# Ranking minibinder variants against an SCP-2 family protein

The target, an SCP-2 sterol transfer family protein from Myxococcota: MDVKKIFEGMPSRYIKGSVDKATTYYFSIGDSKFTVKIDADAATVEQGKTVEKADVILKTTPALFEKMVLKGKAPGPIDIARGKIKTNDPMGLQKLRTMFDFKGL

The starting minibinder, 90 residues long: SVEAAAVAADSPEDRRALRRLVRRFREPIERFGRRNGYTFPNGPNVVQLLRLFREHPWEMFNVVSKARFRLLGGEENYDAFLESIEDEQD

Predicted starting complex, target first:
């Protein structure tokens, strides 16, 4: 799966009302970077790091990102120990899957 | 089994990485494990770590990732955390 297609689909797949207050995510996925801004009404996606500070940060590989977002699978201990995934807010990442309807991908 | 998975860890490097993970985040791993019925007479080991991840995958991801974020100073040292994930080469 192309990671860019997952991010490009976020605005149209967003489930309105999923957050109580505006939340900004910054993703560094392989060589690709995305800033996702989410509020009660919408999710918007920008390429690159477009904010100085995000609420949730994720660095990982494309494969782990797809497993987490599309398959709902948590990263395993070896991937974590090897530094293949780093985040300041793992619960914010778990919630991400419930904010978007990724069925069909 | 969990023991078989620990023995079958892909490489000596993976086993060393798992031991470092247990050692580095010993206290939060022990705290979570005790809430889930584990005892640690000699501290947690790799076998117990692997079992905790299998039984509680998202919670263990949370335990270790938050502990790592706090180790880097947490929110008060946000820029250093961001730099560490963008410059990492290990």

The site combines a largely nonpolar surface around target P75, P77, I78, I80, A81 and P90 with strand residues Y26, I57 and K59. Target K53, R82, K86 and D89 add charge.

All structures and binding effects here are computed, with no experimental measurement behind them. Each design is built on and compared with the baseline, the best sequence so far. Mutations are always in the binder, and target residues are labelled as such.

## Helices 2 and 4

With N62D, the complex is predicted to be tighter than with the starting binder. Both side chains sit on helix 4 against target P90 and M91. The aspartate is close to target D89, normally an unfavorable pairing, but binder K66 gains a salt bridge to D89, which may outweigh the repulsion. N62D joins the baseline.

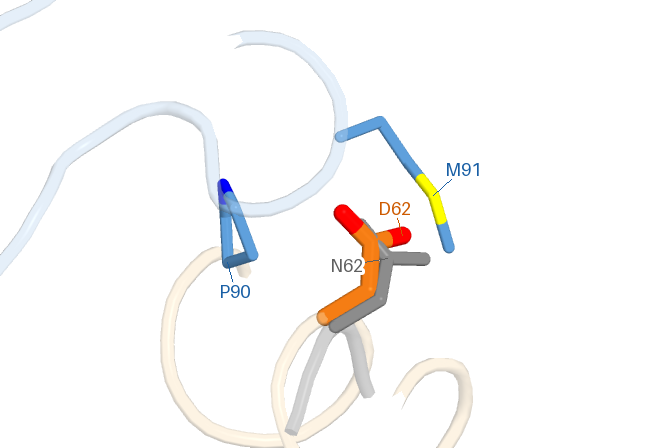
N62D beside target P90 and M91, with the old side chain gray, the new one orange and target residues blue. Throughout, dashed lines are the polar contacts of just the one model drawn; some don't hold up in repeat predictions, and the text doesn't count them.

For L18V with F61V, the computed verdict is a large loss. On helix 4, F61 reaches target P75, I80, I85, T87, P90 and L93, while valine keeps only P75, I80 and P90. On helix 2, V18 retains target I78 but gives up P77, and binder W58 also loses its hydrogen bond to the target G72 backbone. The smaller side chains probably underfill the nonpolar interface, though their separate costs are unknown. Neither is kept.

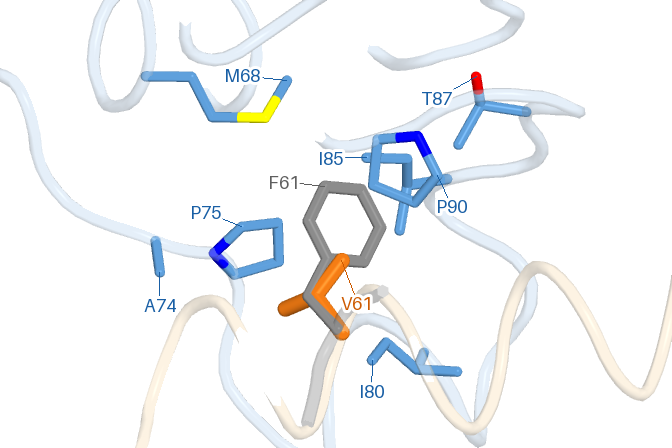
F61V among target M68, A74, P75, I80, I85, T87 and P90.

## The C-terminal tail and the helical face

Predicted binding under I85V is preserved. The tail isoleucine lies against target I57, K59 and K86, whereas valine keeps only K59 and adds a hydrogen bond to it through its own backbone. The trade appears even, and the baseline stays.

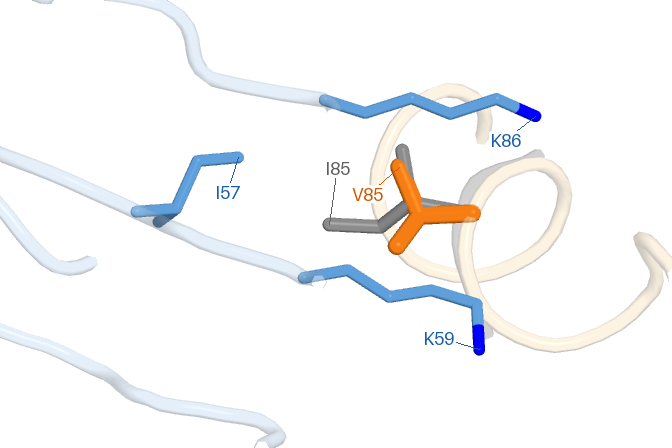
I85V near target I57, K59 and K86.

What F69T does to modelled binding is weaken it. The helix 4 phenylalanine rests on target N88, but threonine only grazes T87 and N88. Binder K66 also loses its contacts with target D89 and P90, so the ring may both cover the target loop and support nearby interactions. F69 stays.

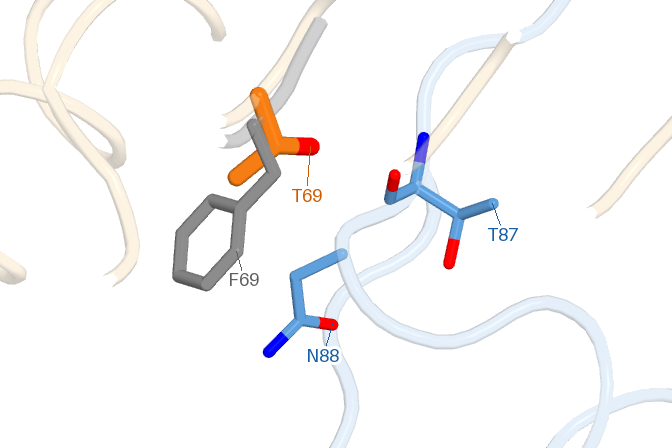
F69T beside target T87 and N88.

In the A17M and E88K variant, predicted recognition of the target is intact. Methionine extends the helix 2 contact from target A81 to R82, while the charge reversal in the tail removes a salt bridge to target K86. The effects could cancel or both be small, and neither mutation is carried forward.

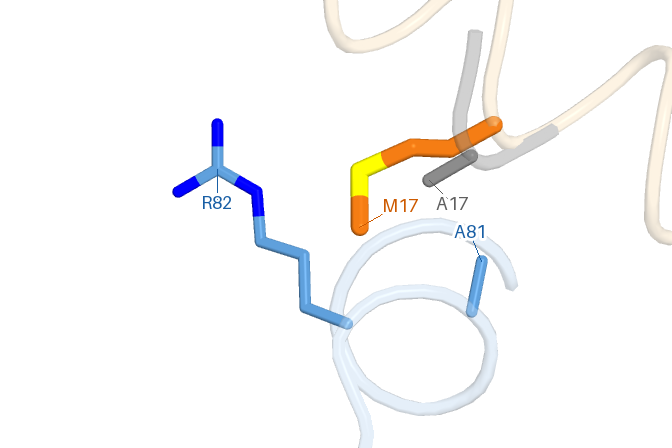
A17M beside target A81 and R82.

The complex bearing K66Y and R68W is predicted to be looser than the baseline's. On helix 4, K66 pairs with target D89 and touches P90, whereas tyrosine only brushes N88 and P90. Replacing R68 removes both a contact and a possible repulsion with target K86, leaving tryptophan in faint contact with target I80. The lost salt bridge is a plausible cause, but this pair cannot establish that. Both are dropped.

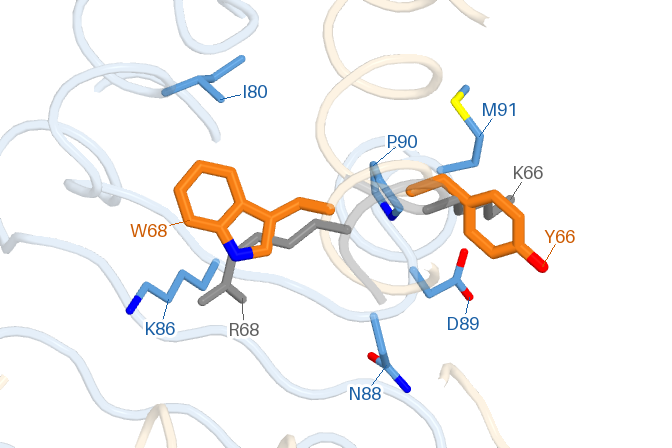
K66Y and R68W with target I80, K86, N88, D89, P90 and M91.

## Helix 5 and the edges of the site

For Y78P with I85Y, the computed verdict is a gain. Y78 on helix 5 lies against target K53 and I57 and hydrogen-bonds to the A54 backbone. Proline hardly reaches that patch, and Y85 holds none of the isoleucine's contacts. These local losses do not explain the result. A shift in fit might, since binder F61 now meets target M68, V64 meets target I80, and the E75 backbone bonds to target K53. Both mutations enter the baseline.

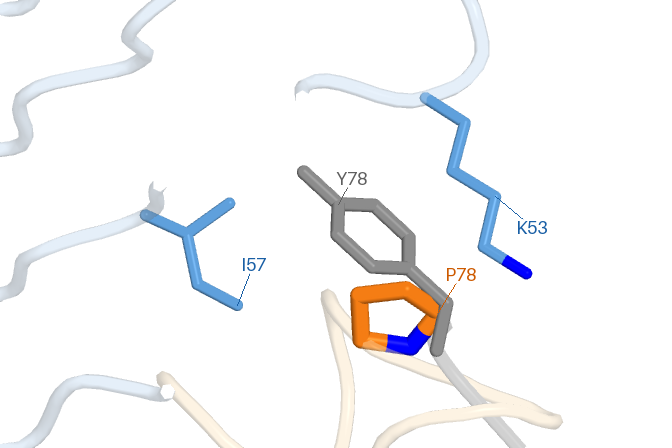
Y78P near target K53 and I57, with the old binder overlaid on the new pose.

Binding under R68W and E88N is expected to be preserved. In this baseline R68 hydrogen-bonds to the target I80 backbone, and tryptophan merely skims that residue. E88 has only marginal contact with target R82 and G83, and asparagine has nothing lasting. This casts suspicion on K66Y in the earlier pair, although the baseline has since changed. Neither mutation is adopted.

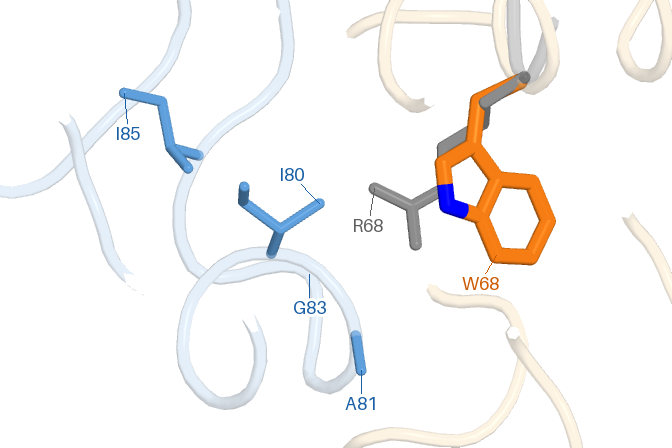
R68W with target I80, A81, G83 and I85.

P78Q leaves predicted binding as it is. Glutamine restores what tyrosine had, namely packing against target K53 and I57 and the bond to the A54 backbone. Those contacts therefore seem to add little, and proline itself does not look essential. The baseline keeps P78.

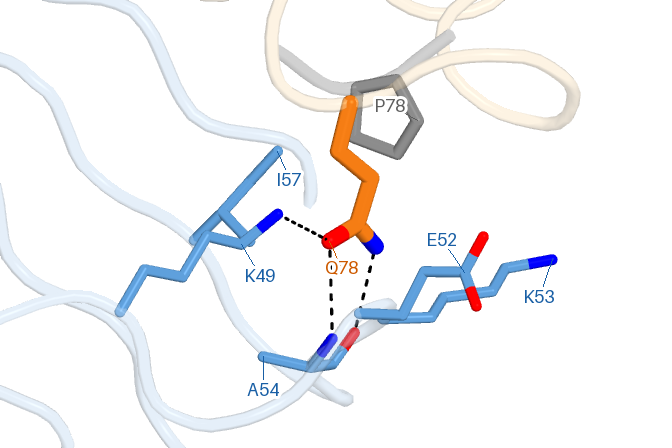
P78Q among target K49, E52, K53, A54 and I57.

In the E13Y and R68W variant, modelled recognition is intact. On helix 2, tyrosine leans on target R82, which the glutamate scarcely reaches in this baseline. Tryptophan again gives up the bond to the target I80 backbone, suggesting that it is dispensable. The baseline is unchanged.

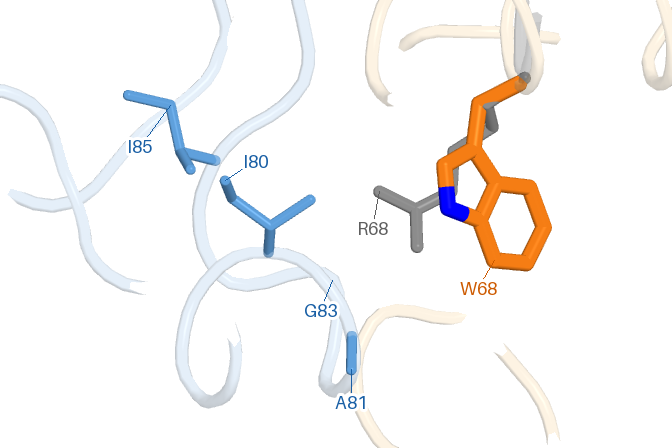
R68W near target I80, A81, G83 and I85.

## Around target P77 to K86

The complex with L21M and Y85P is predicted to be about as tight as the baseline's. Methionine on helix 2 adds target I80 to leucine's contact with A81, and proline brushes target K86 where tyrosine has no stable partner. Binder W58 loses its bond to target G72, possibly offsetting the extra packing. Neither mutation is retained.

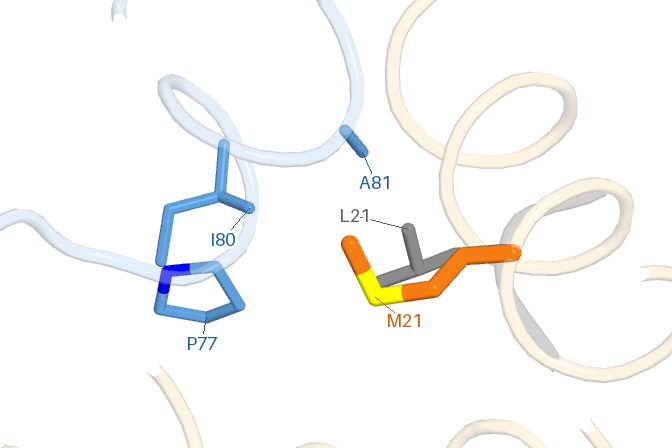
L21M beside target P77, I80 and A81.

For D87E, the computed verdict is neutral. The tail aspartate makes only glancing contact with target A81, R82, G83 and K86, and glutamate only with R82. With the charge conserved, there is probably little at stake. D87 stays.

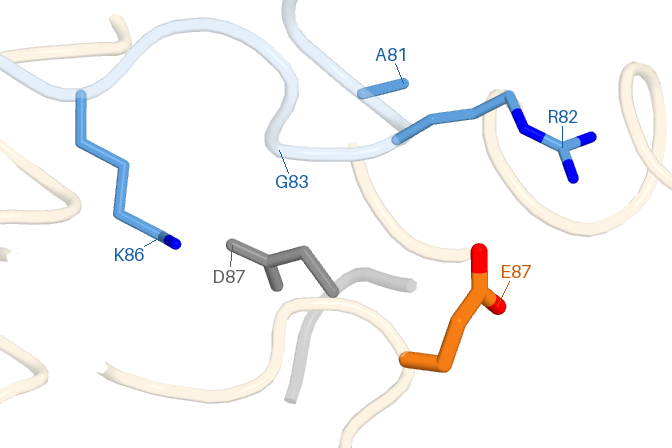
D87E near target A81, R82, G83 and K86.

Predicted binding under L50M and E76R holds steady. On helix 3, methionine covers target P77 as leucine does, while loop position 76 has no persistent target contact with either charge. The baseline stands.

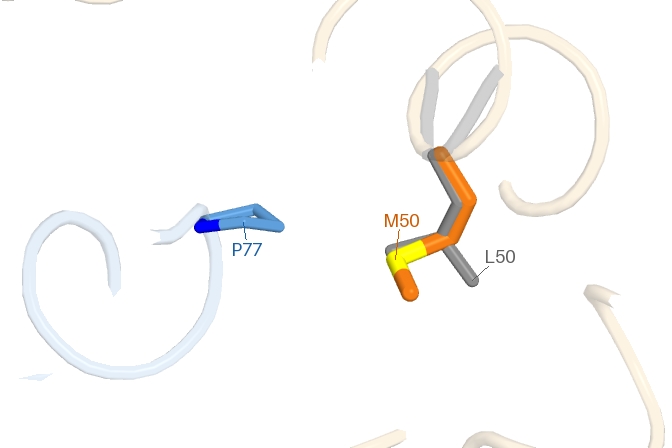
L50M against target P77.

L21M with G43P leaves modelled binding where it is. Methionine now spans target P77 and I80 as well as A81, and loop position 43 stays out of the interface. As in the other L21M design, the bond from binder W58 to target G72 disappears, hinting that the longer side chain slightly alters the fit. Neither is kept.

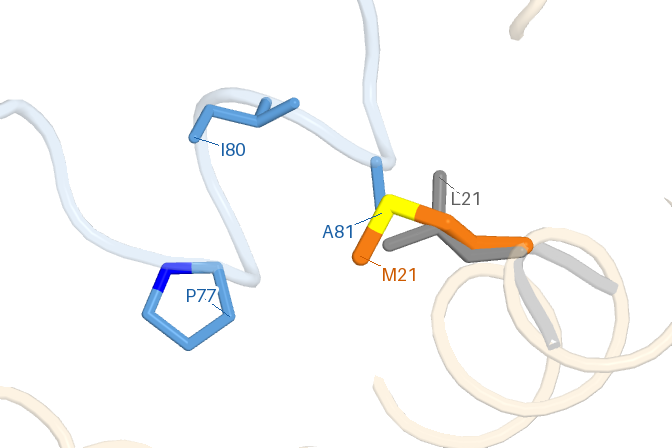
L21M with target P77, I80 and A81.

In the D14N variant, predicted recognition is intact. This helix 2 position still rests on target I78, and its salt bridge to target R82 becomes a hydrogen bond. A neutral polar partner apparently suffices, but the baseline keeps D14.

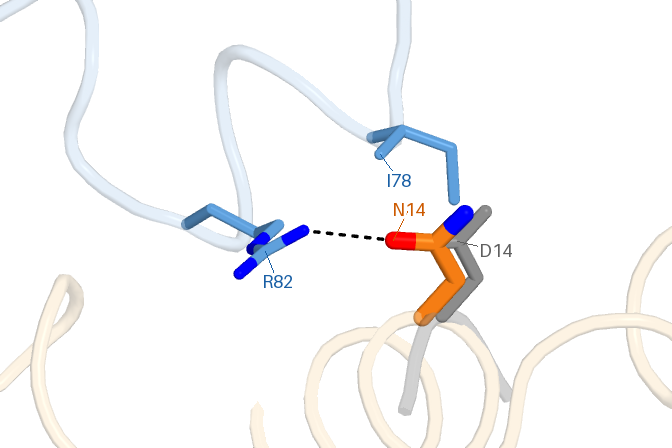
D14N beside target I78 and R82.

## Helix 4 and the following loop

With S65Q and E75D, the complex is predicted to be about as tight as the baseline's. Glutamine keeps serine's packing against target T87 and P90 and adds hydrogen bonds to the target backbone at I85 and T87. The shorter D75 retains its backbone bond to target K53 but loses the salt bridge. A gain could be masking a loss, or both could be minor. Neither is adopted.

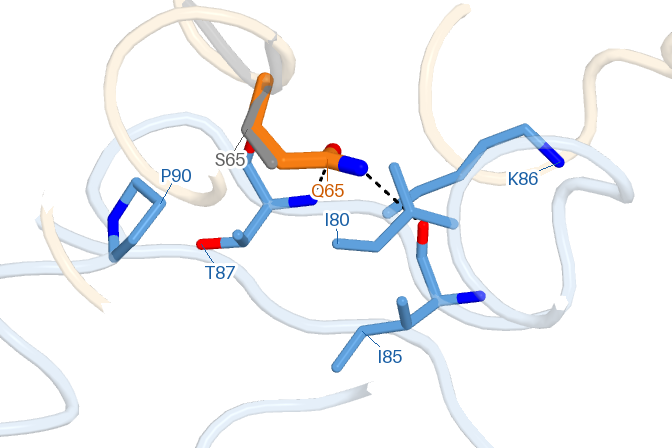
S65Q among target I80, I85, K86, T87 and P90.

## What this target wants from a binder

The best design carries N62D, Y78P and I85Y, and is predicted to bind far better than the start: SVEAAAVAADSPEDRRALRRLVRRFREPIERFGRRNGYTFPNGPNVVQLLRLFREHPWEMFDVVSKARFRLLGGEENPDAFLESYEDEQD

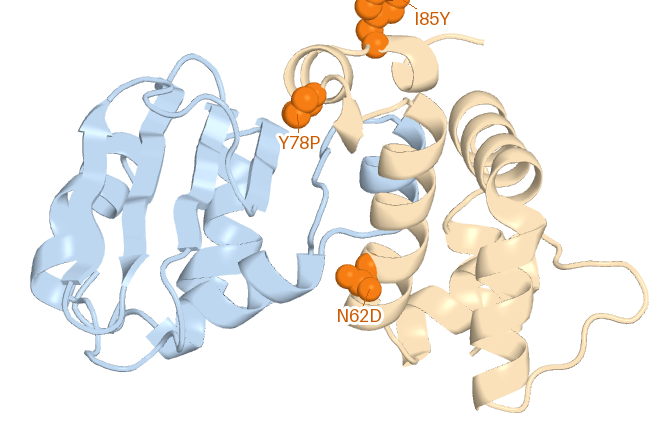
The final complex, with the target pale blue, the binder pale orange and side chains that differ from the start as orange spheres.

The predictions favor a well-filled hydrophobic center. Binder F61 sits among target M68, P75, I80 and P90, with W58 alongside, while L18, L50 and F53 cover target P77. W58 and F53 are never varied, so their roles rest on contacts alone. Along helix 4, the models prefer aspartate to asparagine at 62 and phenylalanine to threonine at 69, and probably want lysine at 66 opposite target D89.

P78 and Y85 are favored as a pair, though neither looks uniquely required. Position 14 accepts an acid or its amide, and 21 and 50 tolerate methionine in the combinations tried. Extra contacts around the edges bring no clear predicted benefit.

The predictions argue against shrinking L18 and F61 together, replacing the F69 ring with a small polar side chain, and exchanging both K66 and R68 for aromatics.